# Tuning a minibinder against DNA polymerase III subunit chi

The target was subunit chi of DNA polymerase III from Ignatzschineria, an accessory component of the bacterial replication machinery.

Target sequence: MGHTVQVSFYVLPTSNEAARQKLLLKILEKAYLAEEPALLYSDNQELIHFLDRKLWELPNIDFLPHAVINSEDDINEADFIYLSDKMWPMPNRSLIINIHPFVPEDVKNGLYPRVFEVITQDPQILEESRNRYRLYRQLGFQIQTHKL

The starting design was a helical minibinder of 82 residues: SVDFDAVYDSVDKSSMSWENFILFDNLLSMAENAEDEEAIEAFLEEITAAMEKAEEEGSEEAKLLYEALEKLLAAFLEKISQ

The site lay where a target helix, bearing Arg130, Tyr133, Arg134 and Arg137, met strands bearing Phe9, Val11, Ile119, Thr145 and Lys147. The binder faced it with helix 1, helix 2 and the loop between them, its Trp18 nestling between the target's helix and strands.

All structures here were computed, so read every effect on binding as a prediction rather than a measurement. Each trial made substitutions in the template, meaning the best design so far, and was compared with it.

## The aromatic residues and the loop

In trial 1, with Y8I+E19N+F21Q, the binder was expected to bind far less tightly. In the template, its Tyr8 had rested on target Arg134, Glu19 had formed a salt bridge with Lys147, and Phe21 had lain against Arg130 and Tyr133. The variant had no reliable placement. Losing two rings and a charge probably cost too much, though the blame could not be divided.

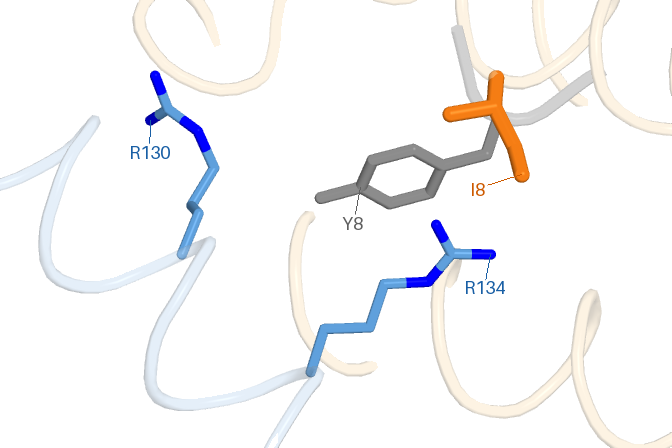
Y8I near target Arg130 and Arg134, with the variant overlaid on the earlier pose; close-ups show old side chains in gray, new ones in orange and target residues in blue. Here and below, any dashes link polar atoms that lie close in one sampled model; a bond that most other predictions lack is treated as absent in the text.

Trial 2 gave the D5E+K13A+S14D variant, predicted to associate about as readily as the template. Binder Glu5 kept the salt bridge to target Arg134, and Ala13 still touched Arg130. Asp14 paired with Arg130, which the serine had only grazed, but also approached the like-charged target Glu127. Attraction and repulsion may have cancelled, and the template stayed.

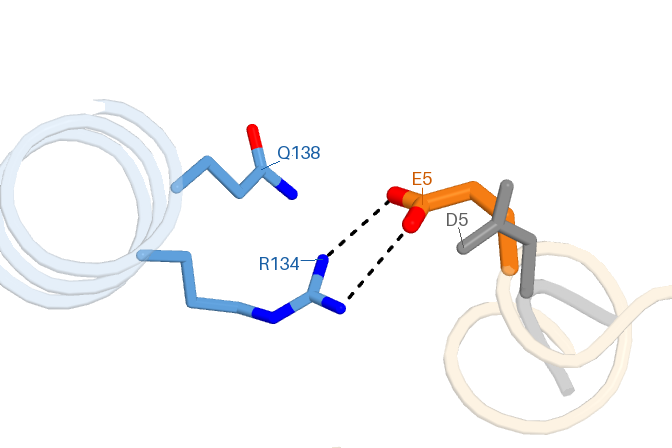
D5E beside target Arg134 and Gln138.

The W18H+E19Y+I22W form, in trial 3, gripped the target far less tightly in the prediction. Binder Trp18 had contacted target Phe9, Val11, Ile119, Ser129, Arg130 and Tyr133 and hydrogen-bonded to Thr145. The smaller, more polar histidine probably could not fill that pocket. However, Glu19's bridge to Lys147 went too, a bulky ring replaced Ile22 beside Tyr133, and no dependable pose remained to separate these effects.

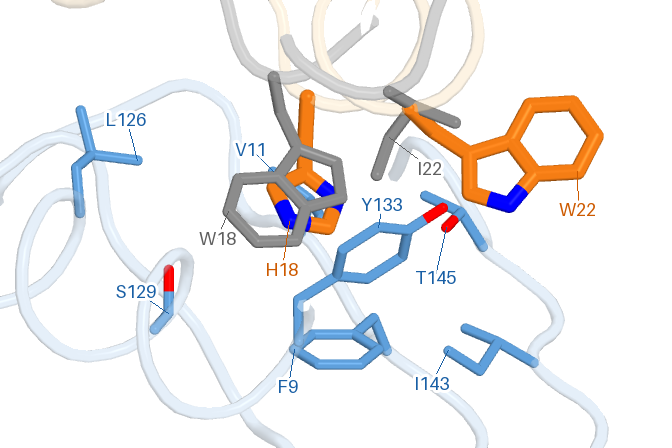
W18H and I22W among target Phe9, Val11, Leu126, Ser129, Tyr133, Ile143 and Thr145.

Trial 4 looked at K13E+S14T+L28I, which severely impaired predicted binding. Binder Lys13 had leaned on target Arg130, while Ser14 and Leu28 had only brushed Arg130 and Arg134, respectively. Such modest contacts did not explain why the variant could not be placed with confidence.

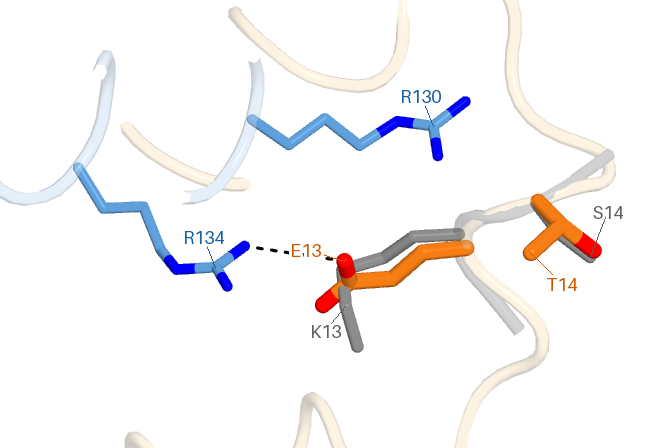
K13E and S14T near target Arg130 and Arg134.

## Along helix 2 and its neighbours

In terms of predicted binding, D25S+N26S+S29Y in trial 5 put the binder on par with the template. Binder Asp25, Asn26 and Ser29 had made polar contacts with target Tyr133 and Arg137. The variant sat differently: Tyr29 hydrogen-bonded to target Asn16 and pressed against Ala19 and Lys22, while Ser26 met Leu148. The tie therefore said little about the original site, and the substitutions were not kept.

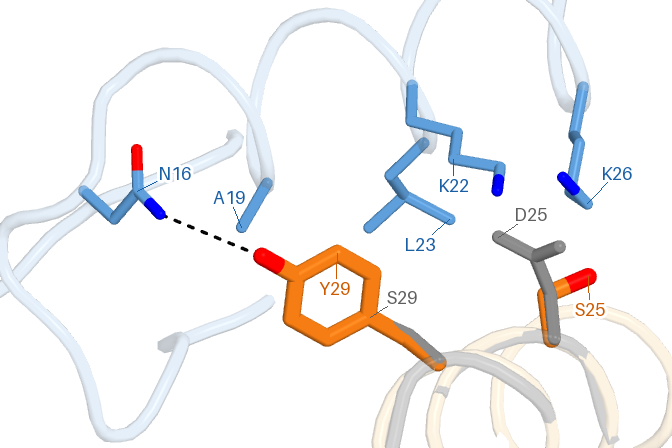
D25S and S29Y near target Asn16, Ala19, Lys22, Leu23 and Lys26, with the old binder overlaid on the new pose.

With D5A+Y8F+D25E, in trial 6, the binder was expected to bind less tightly. Its Ala5 lost the salt bridge to target Arg134, although Phe8 still lay on that arginine. Glu25 paired with Arg134, whereas Asp25 had paired with Arg137. Leaving Arg137 without its acidic partner may have contributed.

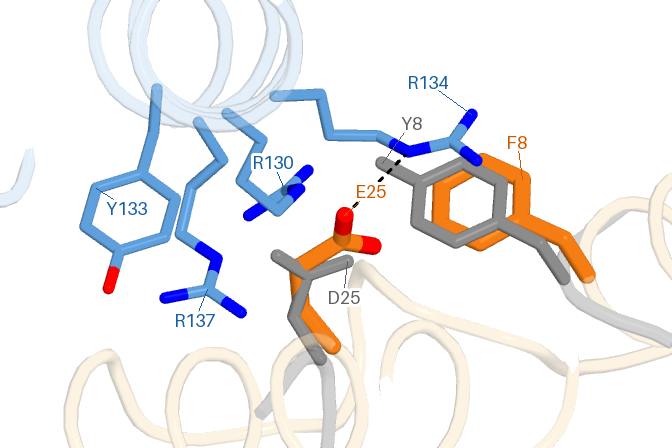
D25E and Y8F beside target Arg130, Tyr133, Arg134 and Arg137.

Trial 7 produced the E19I+I22V+L28K variant, modelled as associating less readily than the template. Binder Ile19 gave up the bridge to target Lys147 and only skimmed Thr145. Val22 still met Tyr133, and Lys28 made no lasting contact. The lost charge pair was a plausible cause, though it was not tested alone.

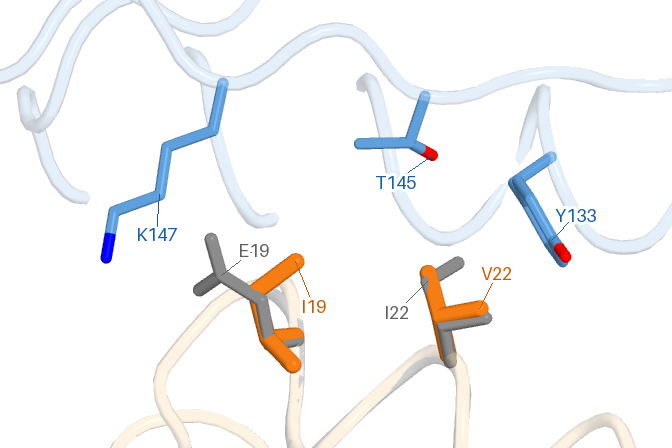
I22V and E19I near target Tyr133, Thr145 and Lys147.

The N33K form, in trial 8, was predicted to grip about as tightly as the template. Neither asparagine nor lysine at this helix 2 position touched the target steadily, which fitted the result. The template was unchanged.

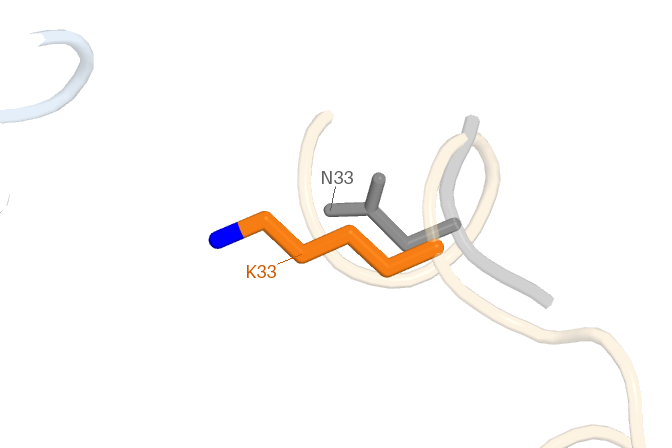
N33K, with no target residue close enough to draw.

Trial 9 looked at I22E+N33K+E41K, which improved predicted binding. Binder Ile22 had simply rested on target Tyr133. Glu22 kept that packing, extended it to Thr145 and hydrogen-bonded to both, as suits a carboxylate facing hydroxyl groups. Lys33, neutral in effect on its own, and Lys41 in helix 3 made no steady contact. Glu22 was thus the likeliest contributor, though not isolated. This variant became the template.

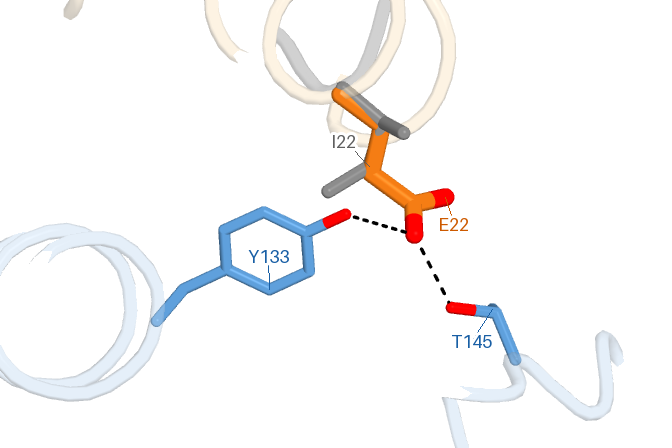
I22E beside target Tyr133 and Thr145.

## The face toward target Tyr133 and Arg134

For predicted binding, D5L+E22D+D25Y in trial 10 made the binder far inferior to the new template. Its Leu5 could not pair with target Arg134, the shorter Asp22 may have fallen short of Thr145, and Tyr25 added bulk beside Tyr133. These remained inferences, since no trustworthy pose emerged.

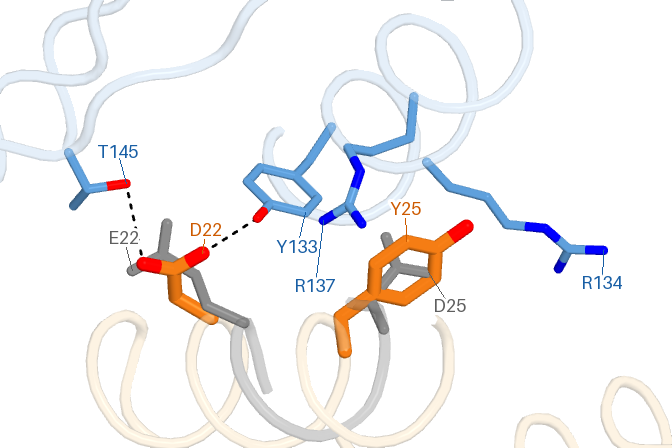
E22D and D25Y near target Tyr133, Arg134, Arg137 and Thr145.

With Y8I+F21L+E22N, in trial 11, the binder was expected to bind far less tightly. It lost the rings that had covered target Arg134, Arg130 and Tyr133, along with Glu22's reach and charge, and it found no convincing position. Flat rings stack well against arginine, and branched aliphatic side chains may have been poor replacements.

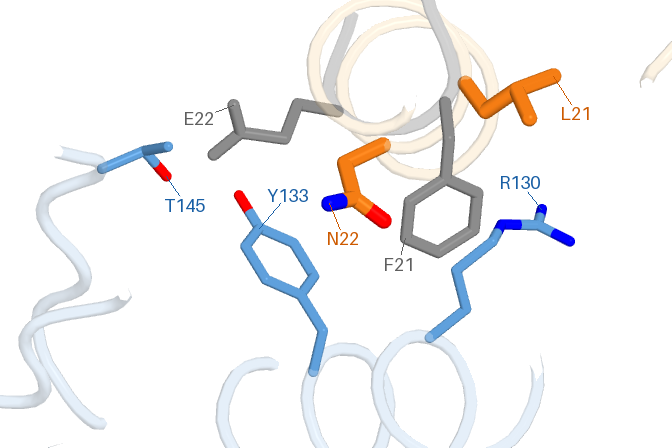
E22N and F21L near target Arg130, Tyr133 and Thr145.

Trial 12 gave the Y8P+F21L+E22D variant, predicted to associate far less readily. Again the binder lost both rings and had no reliable pose. Keeping a negative charge at position 22 did not rescue it, and proline may also have distorted helix 1.

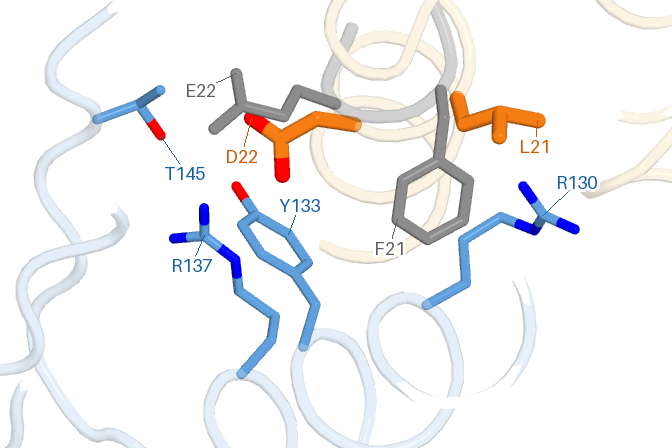
E22D and F21L near target Arg130, Tyr133, Arg137 and Thr145, with the variant overlaid on the earlier pose.

The E19P+F21L+E32R form, in trial 13, had a far weaker predicted grip. In the template, binder Glu19 and Glu32 had bridged to target Lys147 and Arg134. The variant, whose placement was uncertain, lost both acids and the Phe21 ring. Proline probably strained helix 2, and Arg32 may have repelled Arg134.

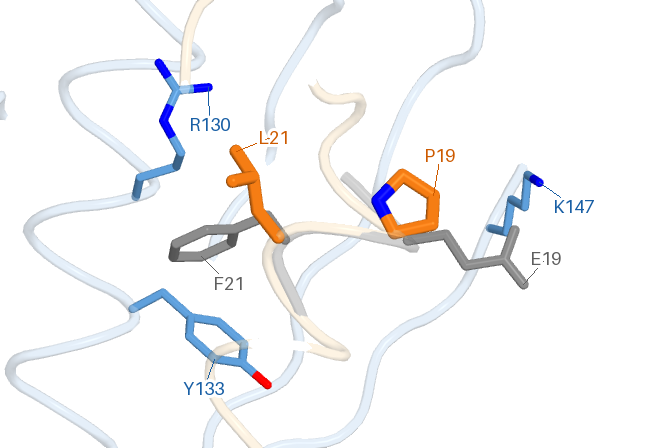
F21L and E19P near target Arg130, Tyr133 and Lys147, with the variant overlaid on the earlier pose.

## The rim of the interface and beyond

Trial 14 looked at L77E, which left predicted binding about where it was. This position in binder helix 4 had no steady target contact before or after, so the new charge apparently had nothing to act on. It was not carried forward.

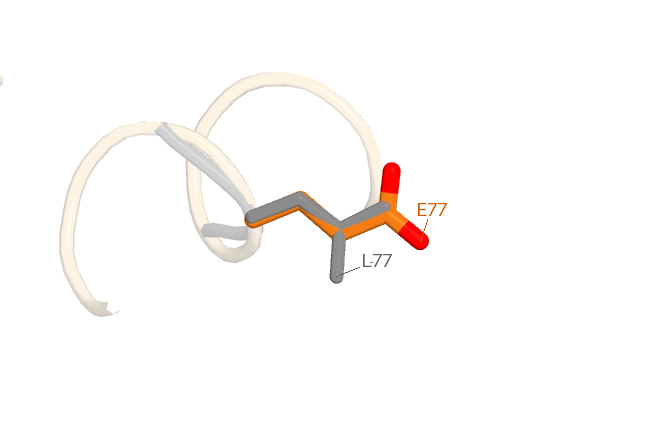
L77E, with no target residue close enough to draw.

In terms of predicted binding, D25A+N26D+E60D in trial 15 made the binder superior to the template. Its Asp26 kept the asparagine's hydrogen bond to target Tyr133 and turned the one to Arg137 into a salt bridge. Asp25 had by then only been packing on Tyr133, which Ala25 also did. Asp60, in helix 4, made no steady contact.

Elsewhere, binder Asp5 gained a hydrogen bond to target Gln138, and Tyr8 to Asn131 and the Arg130 backbone, while Glu22 lost its bond to Tyr133. Moving the acid along by one residue plausibly served Arg137 better. All three substitutions entered the template.

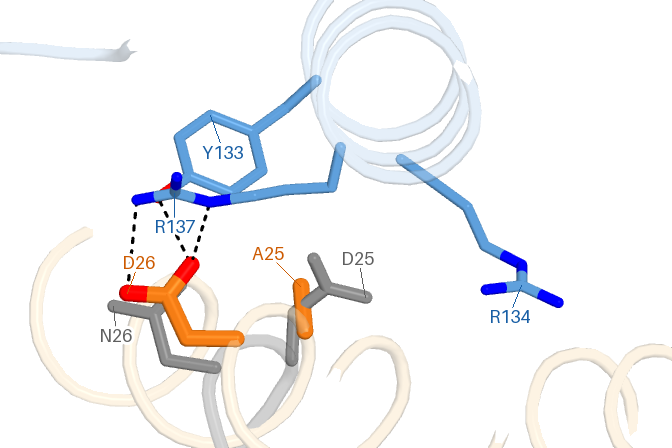
N26D and D25A beside target Tyr133, Arg134 and Arg137.

With F4N+M16G+E32G, in trial 16, the binder was expected to bind far less tightly, and no firm pose was found. Its Phe4 had only grazed target Arg134 and Met16 had made no steady contact, but Glu32 had bridged to Arg134. Beyond that loss, glycines and the removal of hydrophobic side chains may have loosened the fold.

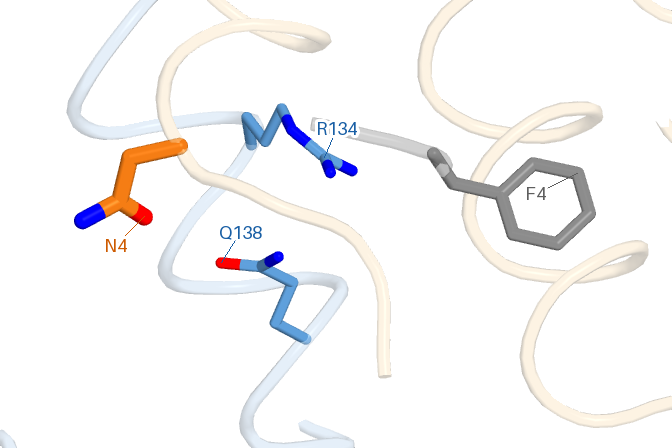
F4N near target Arg134 and Gln138, with the variant overlaid on the earlier pose.

Trial 17 produced the D5L+Y8M+E22F variant, modelled as associating far less readily. The binder lost the polar groups that had engaged target Asn131, Arg134, Gln138 and Thr145. It took another pose, with Phe22 against target Tyr10, Ile27 and Phe116, and Met8 just reaching Lys26. The new hydrophobic contacts apparently did not compensate.

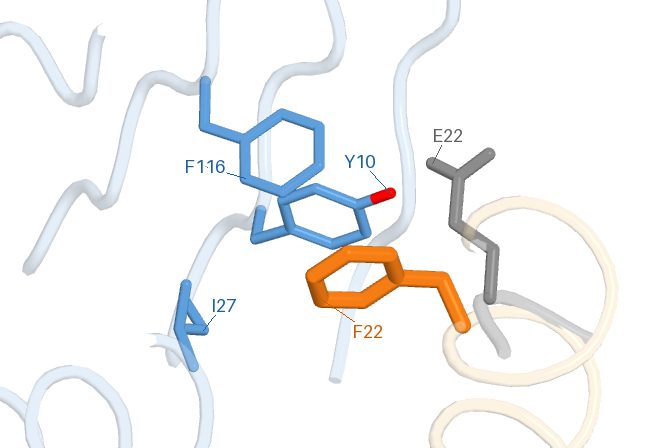
E22F near target Tyr10, Ile27 and Phe116, with the old binder overlaid on the new pose.

The S29V form, in trial 18, was predicted to grip more tightly. In the template, binder Ser29 had scarcely reached target Arg137, whereas Val29 sat against both Arg137 and Gln138, probably covering their nonpolar stems. Binder Asp26 now packed on Arg137 as well. Lys33 shifted its hydrogen bond from the Arg137 backbone to that of Gln138, and Asp5 let go of Gln138. As a lone substitution, S29V earned the credit and was kept.

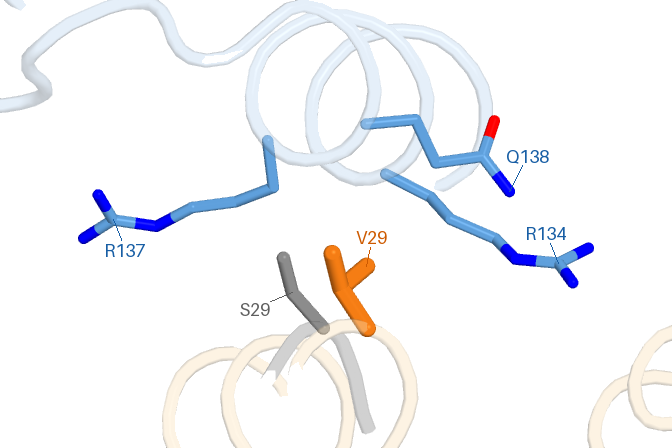
S29V beside target Arg134, Arg137 and Gln138.

## What the target wanted from a binder

The best design carried I22E+D25A+N26D+S29V+N33K+E41K+E60D. It was predicted to bind far better than the starting design, through a confidently modelled interface.

Final sequence: SVDFDAVYDSVDKSSMSWENFELFADLLVMAEKAEDEEAIKAFLEEITAAMEKAEEEGSDEAKLLYEALEKLLAAFLEKISQ

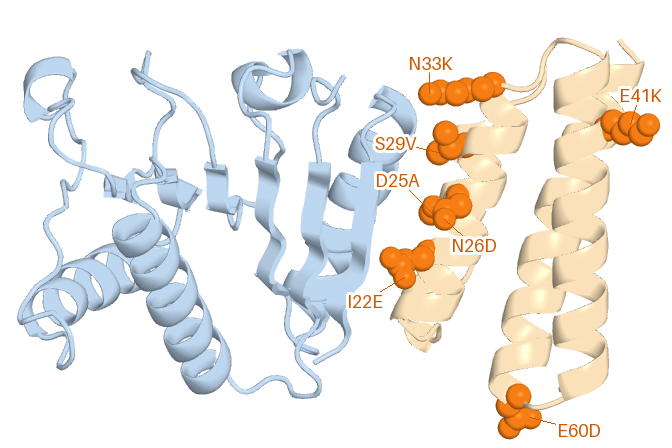
The final complex, with the target in pale blue, the binder in pale orange and side chains that differ from the start as orange spheres.

The predictions favored an aromatic core: binder Trp18 in the pocket around target Phe9, Val11 and Ile119, Phe21 against Arg130 and Tyr133, and Tyr8 on Arg134. Around it they favored acids matched to the target's positive charges, with Asp5 and Glu32 facing Arg134, Glu19 facing Lys147 and Asp26 facing Arg137. Position 22 did best with a glutamate reaching target Thr145. Alanine sufficed at position 25 alongside Asp26, and the small hydrophobic valine improved on serine at position 29.

The predictions disfavored variants that gave up those rings, shortened Glu22, put a large ring at position 22, or placed proline or glycine in the contacting helices. Most that stripped acids from the binding face without replacing them also fared poorly. These warnings came from combined substitutions, so they apply more firmly to the pattern than to any single residue.